# A nanobody against an actinomycete superoxide dismutase

The target is a Cu-Zn family superoxide dismutase from Actinomycetes: MRRLPLAATGVAAVLVLATGSTAPAGADPVNSLSTDSIPVLTVGRFAPYAEGAKAVTHDPKLVPTGAGVTVAATHVRRGGTLVLLAVRGLVPGRTYGAHAHTKPCGPAPADSGPHFQNVLDPVQPSVDPKYANAANEIWLDFTTNRHGVALSKTVVPWHFGARRARSVVIHFEKTSTHQGHAGTAGARLACVNVAF

The starting nanobody, numbered sequentially along its chain: QVKLEESGGGLVQAGGSLRLSCAASGSTFSLSIMGWFRQAPGKEREFVADIAVFGFYIYYADSVKGRFTIYRDNYKNTVYLQMNSLKPEDTAVYYCNAQSFNGGGDYWGQGTQVTVSS

In silico complex, binder last:
Amino acid sequence: MRRLPLAATGVAAVLVLATGSTAPAGADPVNSLSTDSIPVLTVGRFAPYAEGAKAVTHDPKLVPTGAGVTVAATHVRRGGTLVLLAVRGLVPGRTYGAHAHTKPCGPAPADSGPHFQNVLDPVQPSVDPKYANAANEIWLDFTTNRHGVALSKTVVPWHFGARRARSVVIHFEKTSTHQGHAGTAGARLACVNVAF
Amino acid sequence: QVKLEESGGGLVQAGGSLRLSCAASGSTFSLSIMGWFRQAPGKEREFVADIAVFGFYIYYADSVKGRFTIYRDNYKNTVYLQMNSLKPEDTAVYYCNAQSFNGGGDYWGQGTQVTVSS
């Protein structure tokens, strides 16, 4: 249980401040196994991979070194999870796909593993829209404004259990919903480690 | 959808101040960034200032930095532009702009005239 200090220039995420404290003391003792870190706030700047890097770019042309990222998540009513992504310094006027992934960022784009799914598709790689969809996965697609800035959010109707996402990956294209391609968004451009 | 209504424009002497307001109505929970642009006669529309929900991000054009302040009341879905030390070159129609989360929309008001006399 850790205070996340965050005074970036400008303002820290209000979601974090609104519930600043952890869940009530009567929360399930299992949640105190130190694997549940929601609410979470991760702030980073993209750079080429280095050991211990928080945010990694695999394509500096489309996600430049020094570009900023913020990921926040909090629990909401009816067992839901709100996830918020903010970026700055990306290519202006461009649409990117973004998803939560199962593994931490590594030197190779594939090191982040597949998309995190609440109900796991028994067929991998998953492109079945019964599983690869915005309710079962965390999709955070965005289009940057004329200054390379974007905010995206999603609410999924579940909390993480024992399996948790470990990263958010930014992709080349917006996320497809088409049969046979559901959840795909092209090349993995960048990755941010998030301890969901 | 979202409707934006600007107010607060008018005539002011150089060195004076005005505060512009932009009230958003409709699907306002989807709005992530609001801001101001301006267009002088015979010129292209230019950026003035942006503010993200809850102040995550604030950005000013270099020409107004230090003189203009943008701020946002998320409960009223209203963004304000406090314009101080006004110059004749600030004379323009000022447009409110709003952007949705996830790239879902880009909305514009009808504009409010600001005229700075010397």
């Amino acid at each position: 249980m850790r205070r996340l200090p965050l005074a970036a220039t400008g303002v820290a995420a209000v979601l974090v401040l609104a519930t600043g404290s952890t869940a009530p003391a009567g929360a399930d003792p299992v949640n105190s196994l130190s694997t549940d870190s929601i609410p979470v706030l991760t702030v980073g700047r993209f750079a080429p991979y280095a050991e211990g890097a928080k945010a990694v770019t695999h394509d500096p042309k489309l996600v430049p070194t020094g570009a900023g990222v913020t990921v926040a998540a909090t629990h909401v009513r009816r067992g839901g999870t709100l996830v918020l992504l903010a970026v700055r310094g990306l290519v202006p006027g461009r649409t990117y796909g973004a998803h939560a992934h199962t593994k931490p960022c590594g030197p190779a784009p594939a090191d982040s593993g597949p998309h995190f799914q609440n109900v796991l598709d028994p067929v991998q790689p998953s492109v079945d829209p019964k599983y690869a969809n915005a309710a079962n996965e965390i999709w955070l697609d965005f289009t940057t404004n004329r200054h390379g800035v974007a905010l995206s959010k999603t609410v999924v109707p579940w909390h993480f259990g024992a399996r948790r996402a470990r990263s958010v990956v930014i992709h080349f294209e917006k996320t497809s919903t088409h049969q046979g391609h559901a959840g795909t968004a092209g090349a993995r451009l960048a990755c941010v480690n998030v301890a969901f | 959808q979202v409707k934006l209504e600007e107010s607060g424009g008018g005539l002011v002497q150089a060195g004076g101040s005005l505060r512009l307001s932009c009230a958003a109505s409709g699907s306002t929970f989807s709005l992530s960034i609001m801001g101001w642009f301006r267009q002088a006669p015979g010129k292209e529309r230019e950026f003035v200032a942006d503010i993200a929900v809850f102040g995550f991000y604030i950005y000013y054009a270099d020409s107004v930095k230090g003189r203009f302040t943008i701020y946002r009341d998320n409960y009223k879905n209203t963004v304000y532009l406090q314009m101080n030390s006004l110059k004749p070159e600030d004379t323009a129609v000022y447009y409110c702009n709003a952007q949705s989360f996830n790239g879902g929309g880009d909305y514009w008001g009808q504009g409010t005239q600001v005229t700075v006399s010397s």

Every structure and outcome here is a computed prediction, and no binding has been measured.

## CDR1 and CDR2 along the target's strands

Is the CDR1 variant I33F better, worse or tied with the start?

Far better, by prediction, and it becomes the running best. Binder I33 rests against target L151, whereas F33 covers both V149 and L151. The larger ring probably suits this hydrophobic strand surface. The binder also repositions, adding contacts from its F47, F54 and Y57 to target R146, L151 and R88, respectively.

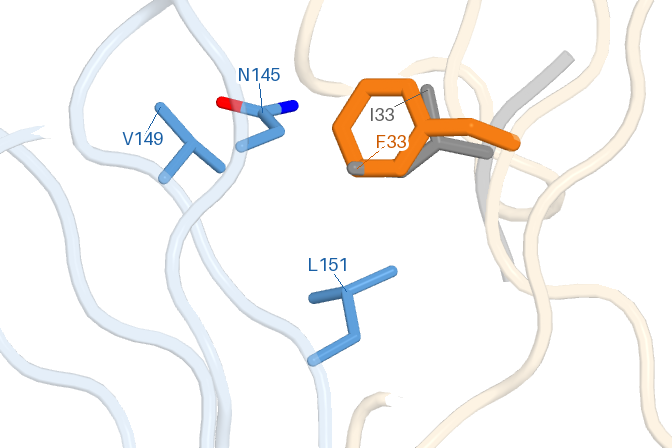
I33F, with the old side chain in gray, the new one in orange, and target N145, V149 and L151 in blue. In every panel, a dashed line is a polar contact in that particular model; only those that persist from model to model count as bonds in the text.

Do F54G and Y57F together in CDR2 weaken or strengthen the binder's grip?

Neither: the predicted grip is essentially unchanged, so the running best stays. The pose moves, and glycine gives up the contacts of binder F54 with target L84 and L151. F57 meets target R88 and V149 just as tyrosine does. Both the ring at 54 and the hydroxyl at 57 appear dispensable in this pairing.

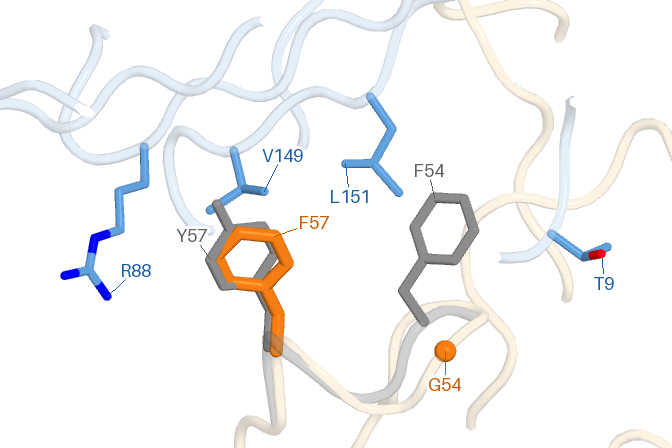
F54G and Y57F near target R88, V149 and L151, with the old binder laid onto the new pose.

## CDR3 and the other binding loops

Would Y57F, combined with G103E in CDR3, compromise the binder's hold?

Unlikely; the hold is predicted to tighten, and both mutations carry forward. Binder G103 only grazes target T143, while E103 reaches T95, D141, F142 and K174. This added surface may outweigh having the like charge of target D141 nearby.

As the pose adjusts, binder N102 gains a backbone-to-backbone hydrogen bond with target T143 and a hydrogen bond to S152. Binder F57 keeps target V149 but loses R88, and binder Y59 leaves V149. This variant alone cannot divide the credit between its mutations.

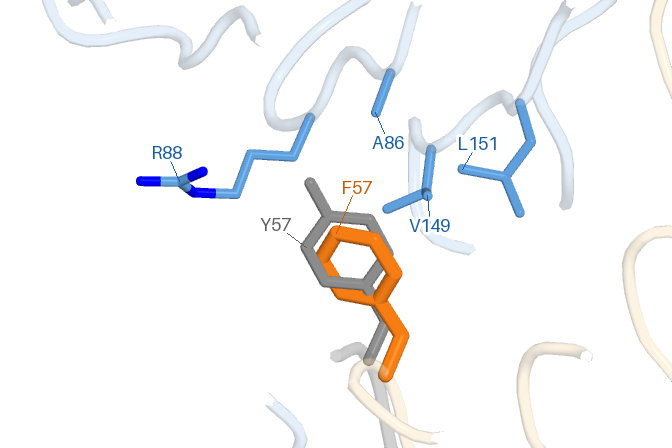
Y57F beside target A86, R88, V149 and L151.

How do Y59V in CDR2 and E103A affect recognition of the target?

Predicted recognition suffers badly, and the pair is dropped. In the running best, binder Y59 lies against target H147 and E103 spans the patch around target D141. The variant cannot be placed reliably, so its contacts are unknown. Shortening either side chain could be responsible.

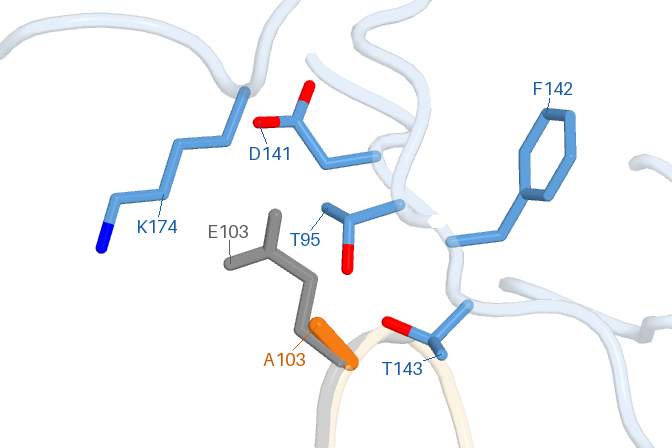
E103A with target T95, D141, F142, T143 and K174.

Does E103P come out better, worse or level?

Far worse in the prediction. Proline still touches target T95, D141 and F142, but not K174. The binder shifts, its N102 loses backbone hydrogen bonds with target T143 and L151, and its Q99 loses a hydrogen bond to target N145. Proline restricts backbone geometry, which may stop the neighbouring N102 from pairing with the target's strands.

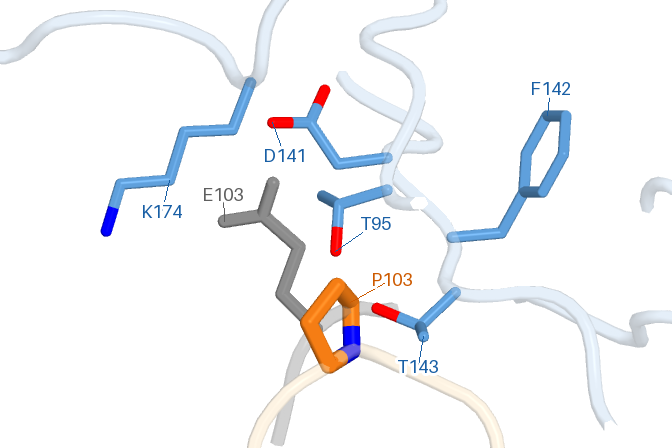
E103P facing target T95, D141, F142, T143 and K174.

Is the grip stronger or weaker with F33Y in CDR1 and F101H in CDR3?

Much weaker, as modelled. Binder F33 contacts target V149 in the running best, and F101 lies along target L151, S152 and K153. No dependable pose emerges for the variant. Both new rings are more polar and may suit these surfaces poorly, but neither mutation can be singled out.

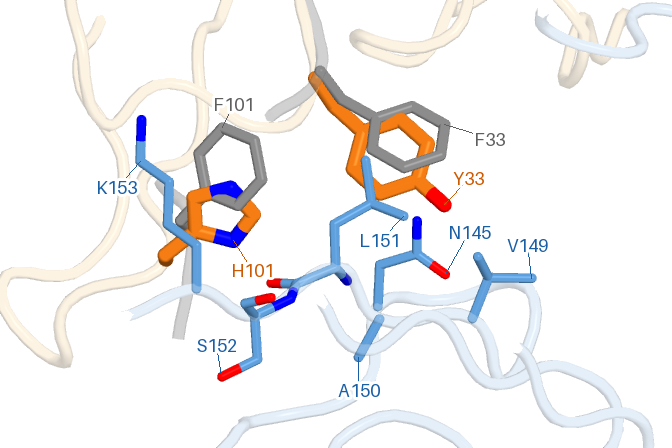
F33Y and F101H laid onto the earlier design's pose, near target V149, L151, S152 and K153.

Would the reversal F33I loosen the binder's hold?

Yes, it is predicted to loosen it greatly. Where the ring rests on target V149, isoleucine only brushes N145 and V149. In the altered pose, binder F57 picks up target A86 and L151, but binder D50 loses its hydrogen bond to target H147. The bulk of F33 seems to help seat the wider interface.

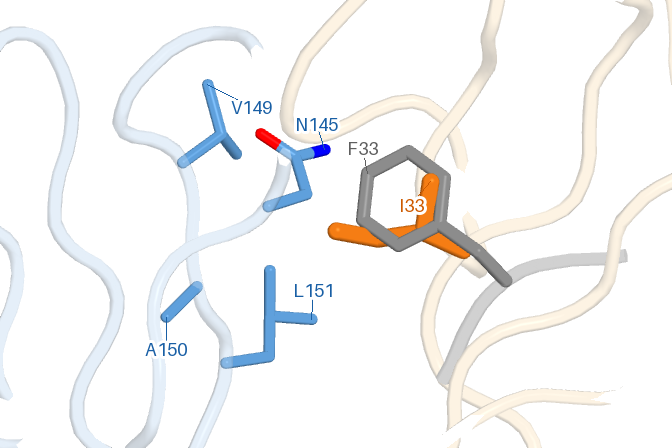
F33I next to target N145, V149, A150 and L151.

What happens to recognition with S32A in CDR1 and Q99L in CDR3?

It is expected to fall sharply. Binder S32 touches target L151 in the running best, and Q99 hydrogen bonds to target N145. The variant has no trustworthy placement. A leucine side chain cannot make that bond, which is a plausible cause, although S32A may also contribute.

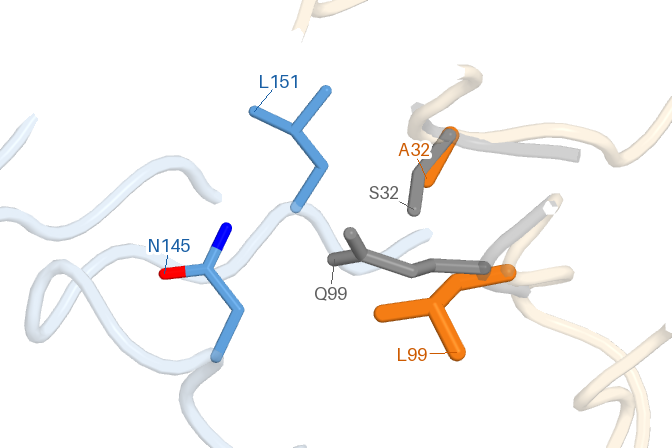
S32A and Q99L laid onto the earlier design's pose, with target N145 and L151.

## The CDR2 face and binder position 103

Is D50Q in CDR2 a gain, a loss or a tie?

A large predicted loss. Binder D50 sits against H147 in a target loop and hydrogen bonds to it, while the glutamine variant yields no convincing pose. Glutamine is longer and uncharged, suggesting that the histidine is best met by aspartate's short reach, its charge, or both.

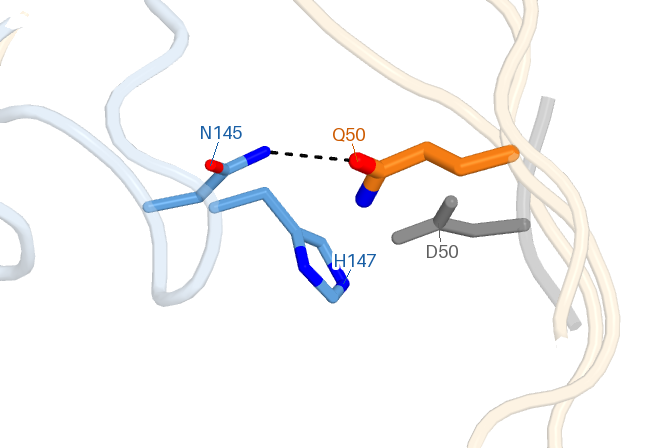
D50Q beside target N145 and H147.

Does F57M strengthen or weaken the grip?

Neither; the computed grip is about the same, and F57 stays. The pose changes, and methionine only skims target V149, where the ring makes fuller contact. That ring contact therefore seems to contribute little by itself.

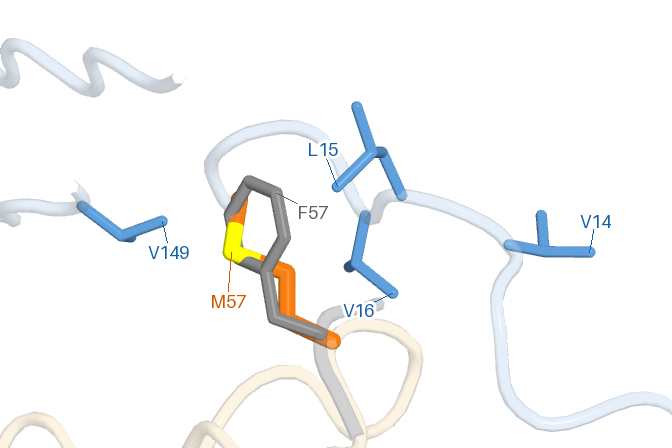
F57M with target V14, L15, V16 and V149, the old binder laid onto the new pose.

Is E103Q likely to compromise the hold?

No, the predicted hold stays about level, and the running best keeps E103. With the binder repositioned, glutamine retains target D141 and F142 but lets go of T95 and K174. A negative charge appears unnecessary here. Relief from repulsion by target D141 may offset the lost contacts.

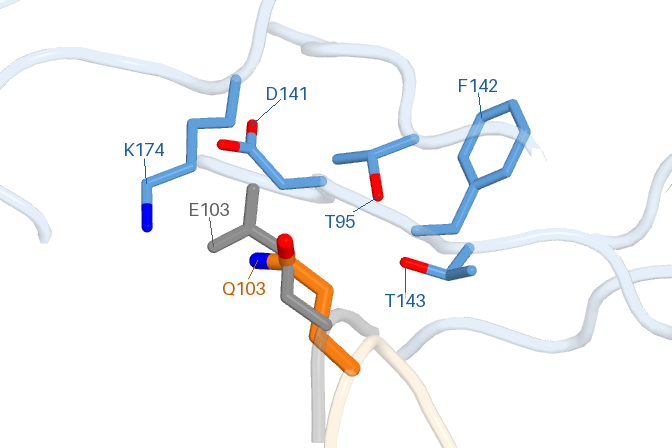
E103Q near target T95, D141, F142, T143 and K174.

What does A52S in CDR2 do to recognition?

Recognition improves in the prediction, making this variant the running best. Neither alanine nor serine has a lasting contact with the target, so direct contacts do not explain the gain. The pose shifts and binder Y59 regains target V149, which may reflect an indirect effect on the shape of CDR2.

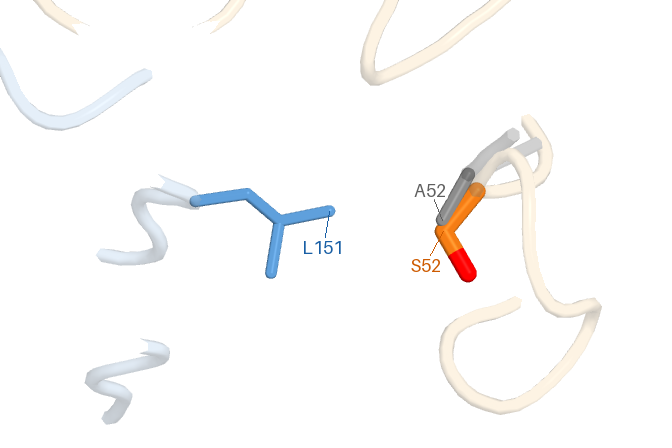
A52S with target L151.

## Around the target's H147 loop

Does Y59L fare better, worse or the same?

Far worse, as computed. Binder Y59 spans target H147 and V149, but leucine keeps only H147, and binder D50 loses both its hydrogen bond and its packing with that histidine. Binder F33 gains target L151, and F57 trades target V149 for A86 and L151, evidently without making up the difference.

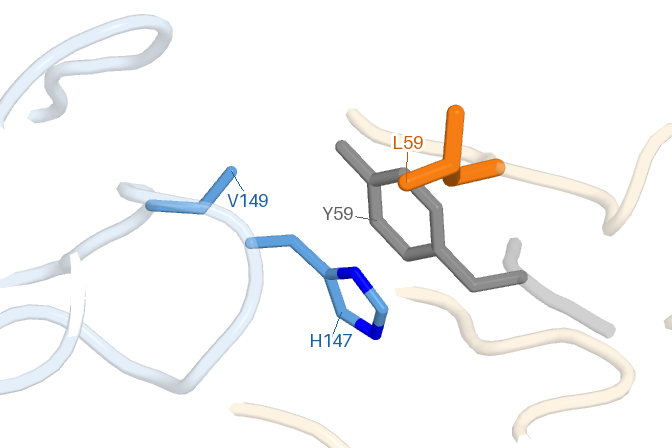
Y59L beside target H147 and V149.

Does the polar mutation Y59Q weaken or strengthen the grip?

It weakens the predicted grip severely. Glutamine also keeps target H147 and loses V149. Binder F33 again gains target L151, but D50 parts from the histidine and Q99 loses its hydrogen bond to target N145. Since hydrophobic and polar replacements both do poorly, tyrosine's broad ring probably helps keep this region aligned.

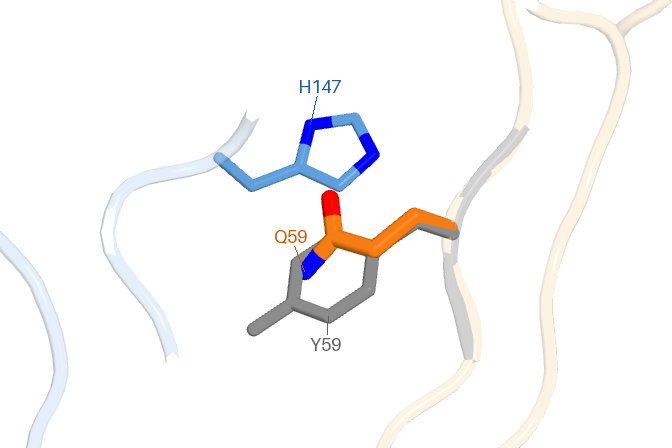
Y59Q at target H147, with the old binder laid onto the new pose.

Would D50Y together with E103L put the hold at risk?

Yes, the modelled hold is far poorer, and no reliable pose is found. The mutations replace binder D50, which hydrogen bonds to target H147, and E103, which now forms a salt bridge with target K174. Crowding by tyrosine or leucine's lack of a polar tip could matter, but their effects cannot be separated.

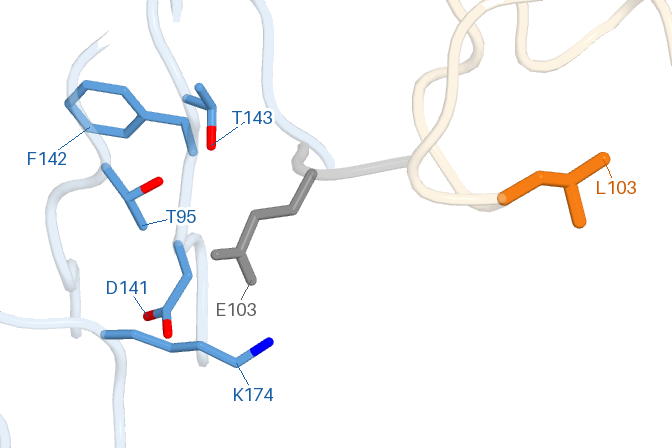
E103L laid onto the earlier design's pose, among target T95, D141, F142, T143 and K174.

## The patches at target K174 and R88

How does the charge reversal E103K affect recognition?

Recognition is predicted to suffer. The pose moves and lysine merely grazes target T143, giving up glutamate's contacts with T95, D141 and F142 and its salt bridge to K174. Lysine might seem a natural partner for target D141, but its length or repulsion from K174 may keep it out of the patch.

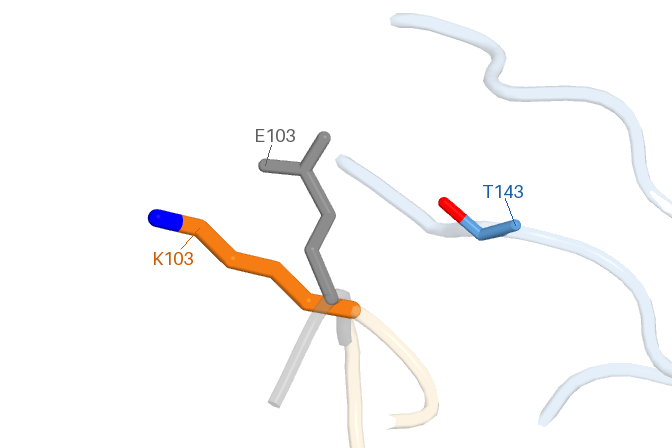
E103K near target T143, with the old binder laid onto the new pose.

Is the reversal F57Y better, worse or a tie?

A predicted tie, so F57 remains. Both rings contact target R88 and V149, and tyrosine adds L151 with no clear benefit. This suggests that G103E supplies the earlier gain from pairing it with Y57F, although the background now includes A52S.

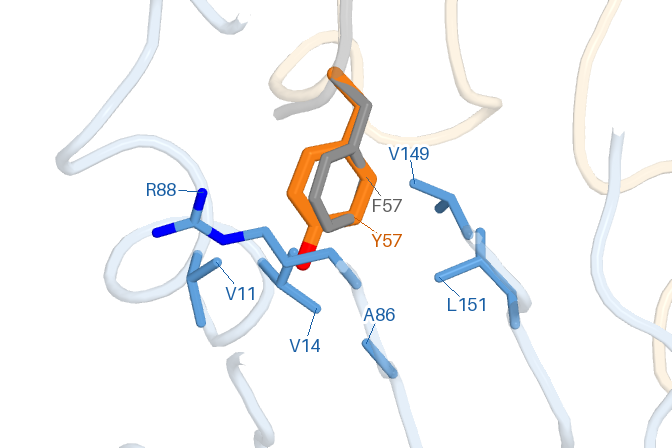
F57Y near target A86, R88, V149 and L151, with the old binder laid onto the new pose.

## The whole interface

The best design overall carries I33F, A52S, Y57F and G103E. It is predicted to bind far better than the start, and its interface is modelled with confidence.

Its sequence: QVKLEESGGGLVQAGGSLRLSCAASGSTFSLSFMGWFRQAPGKEREFVADISVFGFFIYYADSVKGRFTIYRDNYKNTVYLQMNSLKPEDTAVYYCNAQSFNEGGDYWGQGTQVTVSS

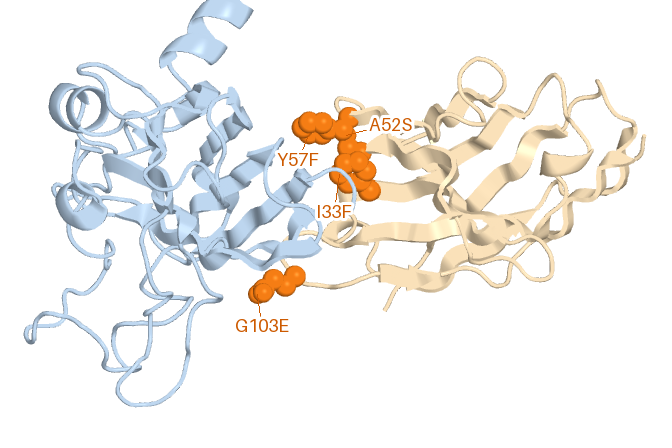
The final complex, with the target in pale blue, the binder in pale orange, and the I33F, A52S, Y57F and G103E side chains as orange spheres.

The predictions favor a binder with phenylalanine at 33 against target V149, and with aspartate at 50 and tyrosine at 59 meeting target H147. In CDR3, the best design hydrogen bonds to target N145 through Q99, lays F101 along target L151 to K153, and pairs with the target backbone through N102, though none of these three is mutated alone. Position 103 does best with glutamate or glutamine reaching target D141 and F142. Serine at 52 appears to help indirectly, while 57 accepts phenylalanine, tyrosine or methionine.

The same predictions argue against isoleucine at binder position 33, glutamine at 50, leucine or glutamine at 59, and proline or lysine at 103. They also disfavor gaining hydrophobic contacts on target L151 at the expense of the hydrogen bond to target H147.